Scientist: A tryptophan sits in the middle of this site, with a lysine, a glutamate and greasy strand residues around it. What protein is it, and what are we putting against it?

Colleague: It is a bacterial methylated-DNA--protein-cysteine methyltransferase, an enzyme that repairs alkylated DNA by moving the alkyl group onto one of its own cysteines. The binder is a small helical protein. Structures here are modelled, and whether each change helps or hurts binding is likewise a computer prediction that no experiment has confirmed.

Scientist: Here are the two chains I start from.
Target: MPNPKSSIHYCQYDSPLGRLVVGGADGRLGFLHLPKEGRPFEPEPDWIPVPSSFDDTRHELDAYFSGNLKQFTVAYRLIGTDFQMAVWHALAAIPYGALRSYGNIAKTVGRPKGSQAVGMANNANPLPIIVPCHRVIGTDGSLVGFGGGIKAKIWLLEHEGIAPSQVHTPNQMGLPF
Starting binder: SEAFEEVLKFLEKAEKFVKRNLRKLSDKELREFIDAVADAAYEFMMEQDLSDSERYSYFYKIFEIKEDMREIVRRKSR

Folding the sequences together gives this model.
């Protein structure tokens, strides 16, 4: 008997960053969407709400937001170009409370001149928080390139023990000092 | 709808190419072709003005077609 085509399962999760939507095909975690401008992500009409598919994800998010989890262990499936996949895997290796520059990641994935392309892949990360794109900053300490917005990035970094003042941009106006 | 319809036509042509060349190209060459075609499809869709939900849905459909083509190559080896 042939198997039916895959369906996209999802559930909602109330977080300090607002209502998240987690989901993926056949109940395999593939995305986490943050609210945009205060509005929760809108699932497609043919997506199926199946919260039980994401029990492990919700339990780890609970532990993360309470400060009791520093490394996600939930299984997930990333879908994208080979380059995006390489970047996202390098992001997944960044420890809790640590930072990397876009240049560091570019070198890691074998494209040392590719910082701009890394930034684009970072912004397209389908699993923010779980795949820690918020832990990547500009080489000058600037907080740019996060698909969930600068406020969410600041919140996540502070949650992990990194004060925004420790990463703010050096004066780039060319002032004497 | 027009952008993704073009992607489907592109992927259909790629699948026909894979089927016609199962004996003429190595499994490695066929897999590299499939990966490159899928990457082109993903890149084309990323240039469209899509919501995040639309993007995941289209990406997943491309992924399914890519895996179908890879299975054709895998079955050749059996």
């Amino acid at each position: 008997m042939p198997n039916p085509k895959s369906s996209i399962h999802y559930c909602q999760y109330d977080s300090p960053l607002g209502r998240l939507v987690v989901g993926g095909a056949d109940g395999r975690l593939g995305f986490l969407h943050l609210p945009k401008e205060g509005r929760p992500f809108e699932p497609e009409p043919d997506w199926i709400p199946v919260p039980s598919s994401f029990d492990d994800t919700r339990h780890e998010l609970d532990a993360y937001f309470s400060g009791n989890l520093k490394q996600f262990t939930v299984a997930y499936r990333l879908i994208g170009t080979d380059f995006q996949m390489a970047v996202w895997h390098a992001l997944a290796a960044i420890p809790y409370g640590a930072l990397r520059s876009y240049g560091n990641i570019a070198k890691t994935v074998g494209r040392p001149k590719g910082s701009q392309a890394v930034g684009m892949a970072n912004n397209a990360n389908p699993l923010p928080i779980i795949v820690p794109c918020h832990r990547v900053i500009g080489t000058d300490g600037s907080l740019v390139g996060f698909g969930g917005g600068i406020k969410a990035k600041i919140w996540l970094l502070e949650h992990e023990g990194i004060a925004p003042s420790q990463v703010h941009t050096p004066n780039q106006m060319g002032l004497p000092f | 709808s027009e952008a993704f319809e073009e992607v489907l036509k592109f992927l259909e042509k790629a699948e026909k190419f894979v089927k016609r060349n199962l004996r003429k190209l190595s499994d490695k060459e066929l897999r590299e072709f499939i990966d490159a075609v899928a990457d082109a499809a993903y890149e084309f869709m990323m240039e469209q003005d899509l919501s995040d939900s639309e993007r995941y849905s289209y990406f997943y459909k491309i992924f399914e077609i890519k895996e179908d083509m890879r299975e054709i190559v895998r079955r050749k080896s059996r």
The tryptophan is the target's W47. Which parts of the binder reach the site?

Colleague: Helices 2 and 3. In the starting model, helix 3 lays S53, Y56 and S57 around W47, while D52 forms a salt bridge with the target's K36. Helix 2 runs past the target's I79, G80, T81 and D82, using Y42 and D39. F59 and F63, on helix 3, also reach I79.

Scientist: Take the double mutant E43T, F63Q first. On helix 2, E43 only grazes the target's T81; on helix 3, F63 packs against R77 and I79. What happens?

Colleague: It is a far poorer predicted binder than the template, which stays unchanged. The model offers no dependable placement for T43 or Q63, so there are no new contacts to read. Swapping a greasy aromatic ring for a polar side chain beside I79 may be part of the problem, but the pair doesn't separate the two mutations.

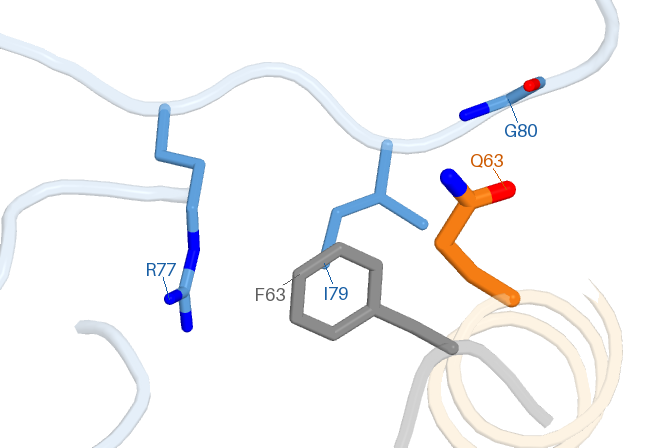
F63Q beside the target's R77, I79 and G80, with the old side chain in gray, the new one in orange and the target in blue. In every panel, a dashed line is a polar contact in that particular model; a bond that most other predictions lack is treated as absent in the text.

Scientist: Then F63G alone, which removes the side chain that packs on R77 and I79?

Colleague: This mutation by itself is expected to hurt badly, and the template stands. G63 has no reliable pose. Here the loss does belong to position 63, and the likely reason is that glycine has no side chain to cover I79.

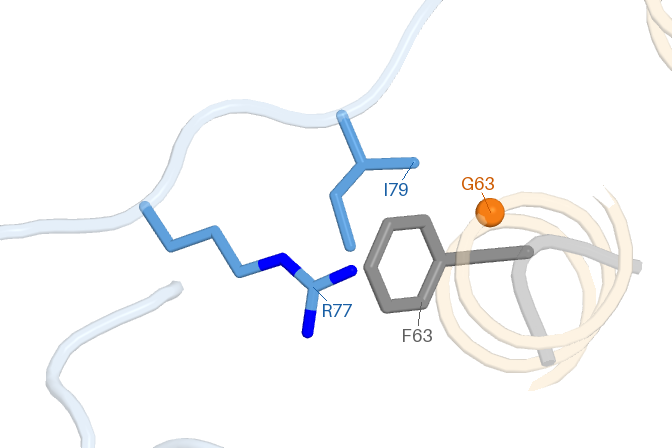
F63G beside the target's R77 and I79.

Scientist: Next is S53D, near the start of helix 3. S53 packs among the target's F41, E44 and W47 and hydrogen-bonds to E44. Does an acid work there?

Colleague: The predictions say no, by a wide margin: the mutant is much the poorer binder, and S53 stays. No trustworthy pose comes out for D53. Aspartate is larger than serine and brings a negative charge close to E44, which probably counts against it.

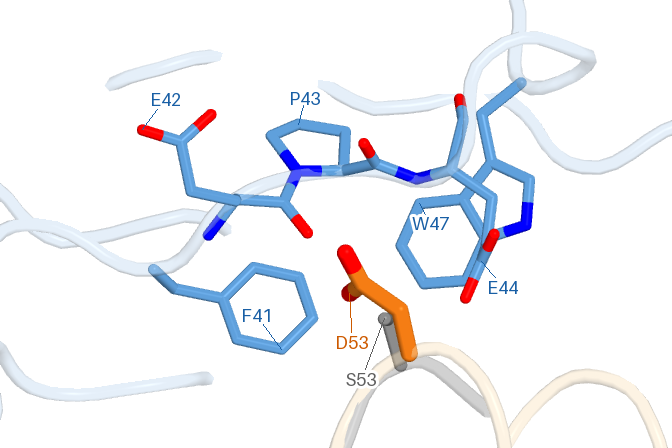
S53D laid onto the earlier design's pose, beside the target's F41, E42, P43, E44 and W47.

Scientist: What about E43D with F63K? The template still has E43 at the edge of T81 and F63 against R77 and I79.

Colleague: A large predicted loss, so neither mutation is kept. Neither new residue is placed with confidence. K63 would put a positive charge near the target's R77 in place of a ring, a plausible source of trouble, though E43D came along and its share is unknown.

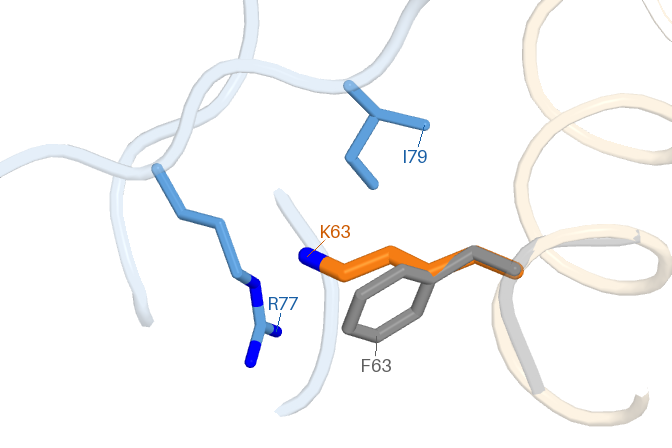
F63K laid onto the earlier design's pose, beside the target's R77 and I79.

Scientist: F59 is one turn before F63 on helix 3 and packs on I79 and G80. Does F59K behave the same way?

Colleague: It comes out about level with the template, so F59 is retained. K59 still packs on I79 and hydrogen-bonds to that residue's backbone, while the packing on G80 is gone. The new polar contact may make up for the lost ring.

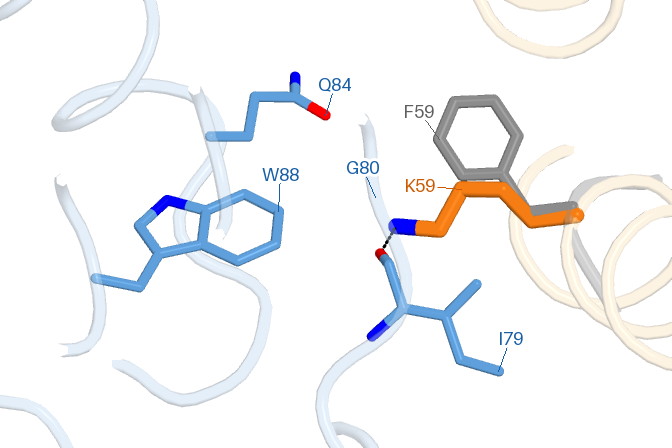
F59K beside the target's I79, G80, Q84 and W88.

Scientist: Now a pair on helix 2, D27S and A38S. Neither D27 nor A38 holds a steady contact with the target. Can they matter?

Colleague: They can, it seems: the double mutant is a better predicted binder, and both serines go into the template. Yet S27 and S38 make no steady contact with the target either. The contacts don't explain the gain, and nothing shows which serine matters.

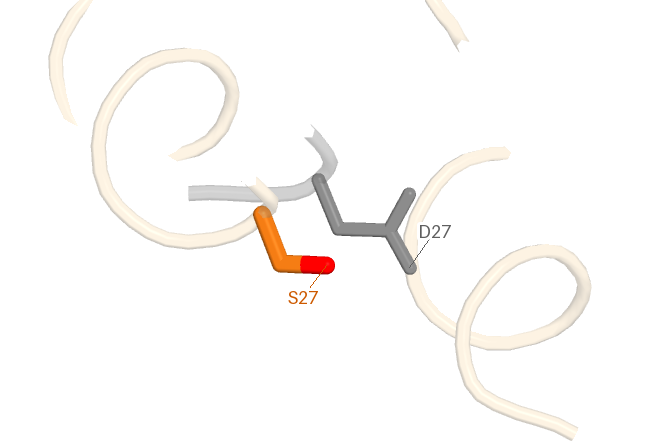
D27S, with no target residue close enough to be drawn.

Scientist: From that new template, D39Y and D68G. D39, on helix 2, packs on the target's T81 and hydrogen-bonds to the backbone of D82, although its own charge sits close to D82's. D68, late in helix 3, packs on the target's M1.

Colleague: Together they are expected to hurt a great deal, and both aspartates remain. The model can't settle where Y39 or G68 goes. Tyrosine is much bulkier than aspartate, which may not suit the spot beside T81, but D68G could also carry some of the loss.

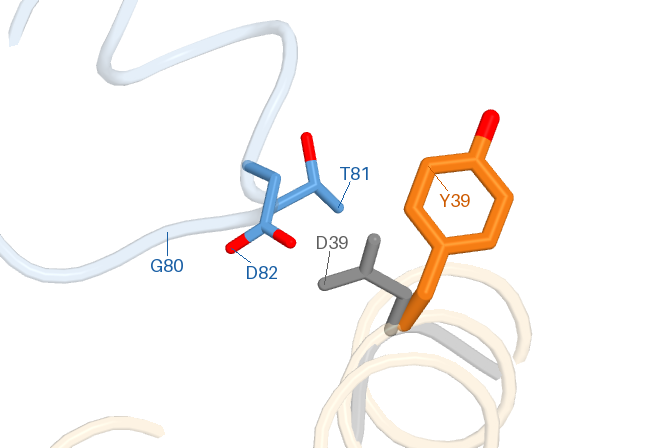
D39Y laid onto the earlier design's pose, beside the target's G80, T81 and D82.

Scientist: D35 on helix 2 also faces D82, like charge to like charge. The mutant is D35N with K66P, where K66 on helix 3 makes only a marginal contact with D82.

Colleague: That is another heavy predicted loss, and the template doesn't change. Neither N35 nor P66 gets a dependable position. Proline fits poorly inside a helix, so K66P is a reasonable suspect, but this pair can't prove it or clear D35N.

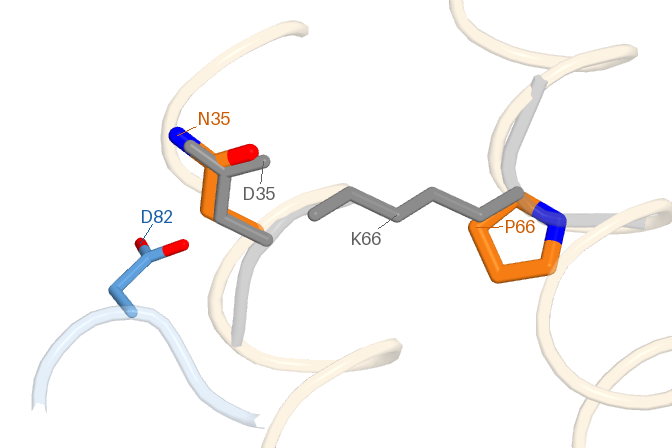
D35N and K66P laid onto the earlier design's pose, beside the target's D82.

Scientist: Back to position 53, this time S53V. The serine still packs on F41, E44 and W47 and hydrogen-bonds to E44. Would a greasy side chain do better beside W47?

Colleague: Not according to the predictions, which make it a far poorer binder; S53 stays once more. V53 has no convincing pose. Valine has no charge to clash with E44, but like aspartate it is larger than serine, so limited room may be the shared difficulty.

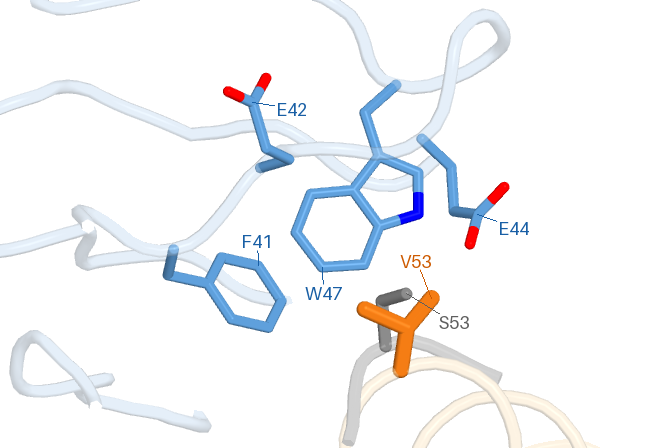
S53V beside the target's F41, E42, E44 and W47.

Scientist: Consider D52E, S57R, both on helix 3. D52 packs on the target's H33 and F41 and forms the salt bridge with K36. S57 hydrogen-bonds to W47.

Colleague: The double mutant falls far below the template, so D52 and S57 are kept. The model has no firm placement for E52 or R57. Glutamate keeps the negative charge but is longer, and arginine is far bulkier than serine; either change in size could be at fault.

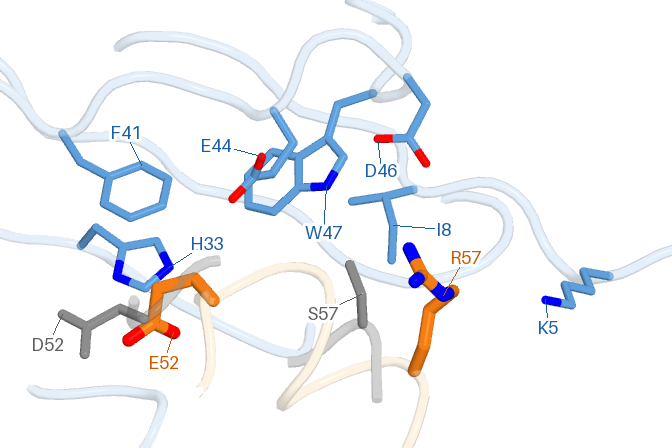
D52E and S57R near the target's K5, I8, H33, F41, E44, D46 and W47.

Scientist: Y42F looks gentler. Y42, on helix 2, packs on I79, G80 and T81, and phenylalanine keeps the ring.

Colleague: Even so, it is expected to hurt severely, and Y42 stays. F42 packs on the same three target residues. The only chemical difference is the missing hydroxyl, but no listed contact is lost with it, so the contacts leave this result unexplained.

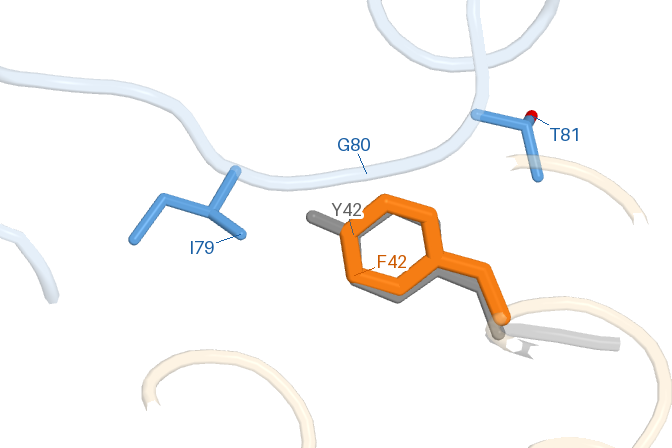
Y42F beside the target's I79, G80 and T81.

Scientist: E54 on helix 3 lies close to the target's E44, negative beside negative. What does E54K do?

Colleague: It makes a far better predicted binder, and K54 joins the template. K54 packs on E44 and forms a salt bridge with it, so the likely reason is attraction where there was repulsion. Nearby, the binder's Y60 gains packing and a hydrogen bond with the target's D26 and gives up its packing on I79.

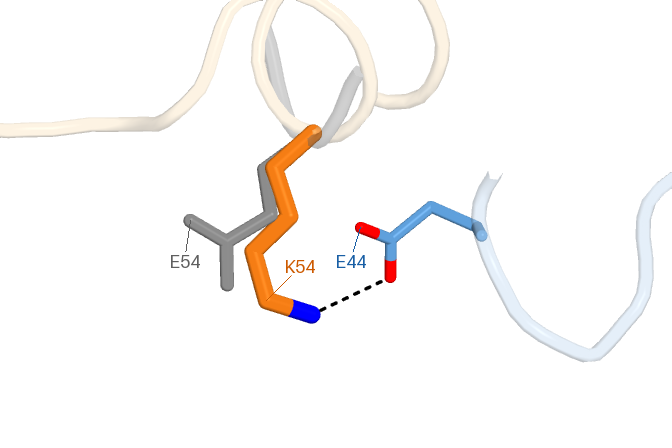
E54K beside the target's E44.

Scientist: With K54 in place, try F63Y. F63 still packs on R77 and I79, and tyrosine is aromatic too.

Colleague: The two are about equal in the predictions, so the template keeps F63. Y63 packs on the same R77 and I79, which suggests that an aromatic ring is what this spot needs. Elsewhere, Y56 loses its hydrogen bond to the backbone of the target's A25, and Y60 its packing on D26.

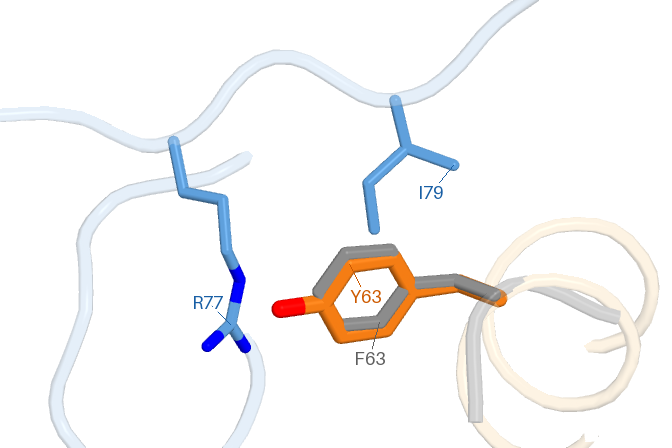
F63Y beside the target's R77 and I79.

Scientist: Now D39R with D52K, two acids turned basic. D39 packs on T81 and D82 and hydrogen-bonds to D82's backbone; D52 packs on H33 and F41 and holds the salt bridge with K36.

Colleague: This mutant is much the poorer predicted binder, and both acids stay. R39 does form a salt bridge with D82. K52 packs on H33 and hydrogen-bonds to the backbone of the target's G147, but the K36 salt bridge is gone, as is S53's hydrogen bond to the backbone of E42. Placing lysine near K36 sets like charges together, a probable cost, though the two mutations aren't tested apart.

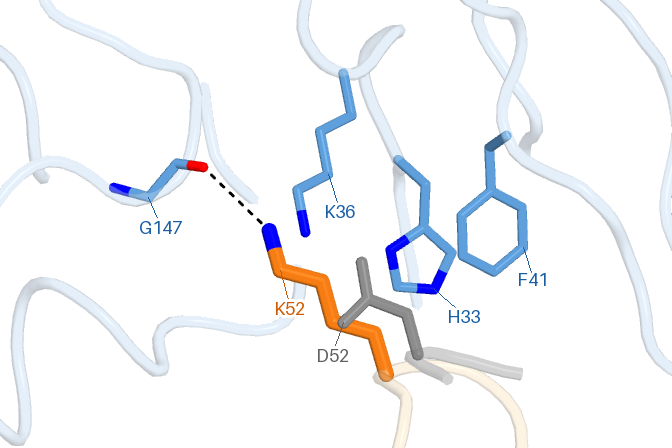
D52K beside the target's H33, K36, F41 and G147.

Scientist: And the triple mutant D35S, M46Q, S53G? On helix 2, D35 sits near D82 with the same charge, and M46 only skims Q84 and A124. On helix 3, S53 packs on F41, E44 and W47 and hydrogen-bonds to E44 and to E42's backbone.

Colleague: The three together are expected to help, and all of them enter the template. S35 hydrogen-bonds to D82 and Q46 to Q84, while G53 keeps only slight contact with F41, E44 and W47. The binder's S51, and the backbone of K54, now hydrogen-bond to E44. Polar partners for D82 and Q84 may account for the gain, but no single mutation can claim it.

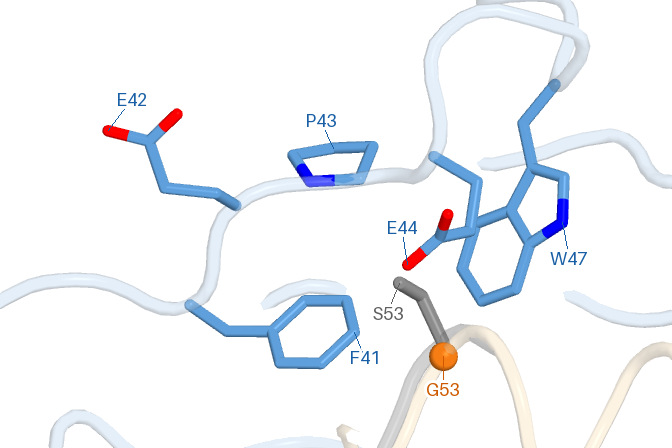
S53G beside the target's F41, E42, P43, E44 and W47.

Scientist: So which design is the overall best?

Colleague: This last one, which carries D27S, A38S, E54K, D35S, M46Q and S53G. It is a far better predicted binder than the starting design.
Final binder: SEAFEEVLKFLEKAEKFVKRNLRKLSSKELREFISAVSDAAYEFMQEQDLSDGKRYSYFYKIFEIKEDMREIVRRKSR

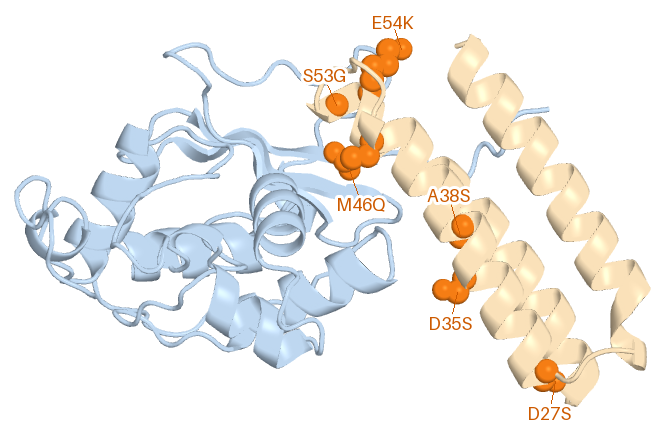
The whole final complex, with the target in pale blue, the binder in pale orange and the side chains that differ from the start as orange spheres.

Scientist: What does this target want from a binder, then?

Colleague: The predictions favor an aromatic ring at position 63, against R77 and I79: tyrosine matches phenylalanine, while glycine fails alone and glutamine and lysine fail in pairs. Position 42 should stay tyrosine, even though the contacts don't say why. Position 59 is more forgiving, since lysine does about as well as phenylalanine.

Scientist: And the charged spots?

Colleague: A positive side chain at 54 to meet E44 is the clearest single lesson. Keeping D52 opposite K36 and D39 beside T81 and D82 looks wise, but their replacements were only tried in pairs. Near D82 and Q84, small or polar side chains such as S35 and Q46 are compatible with a better design, though neither is proven alone.

Scientist: What should a designer avoid?

Colleague: Anything larger than serine at 53, where aspartate and valine both fail; glycine is accepted there, at least alongside D35S and M46Q. Avoid setting an acid against E44, and be wary of a base against K36. Y56 and Y60 carry much of the remaining contact, around W47 and D26, but no mutation tests them, so the safest course is to leave them alone.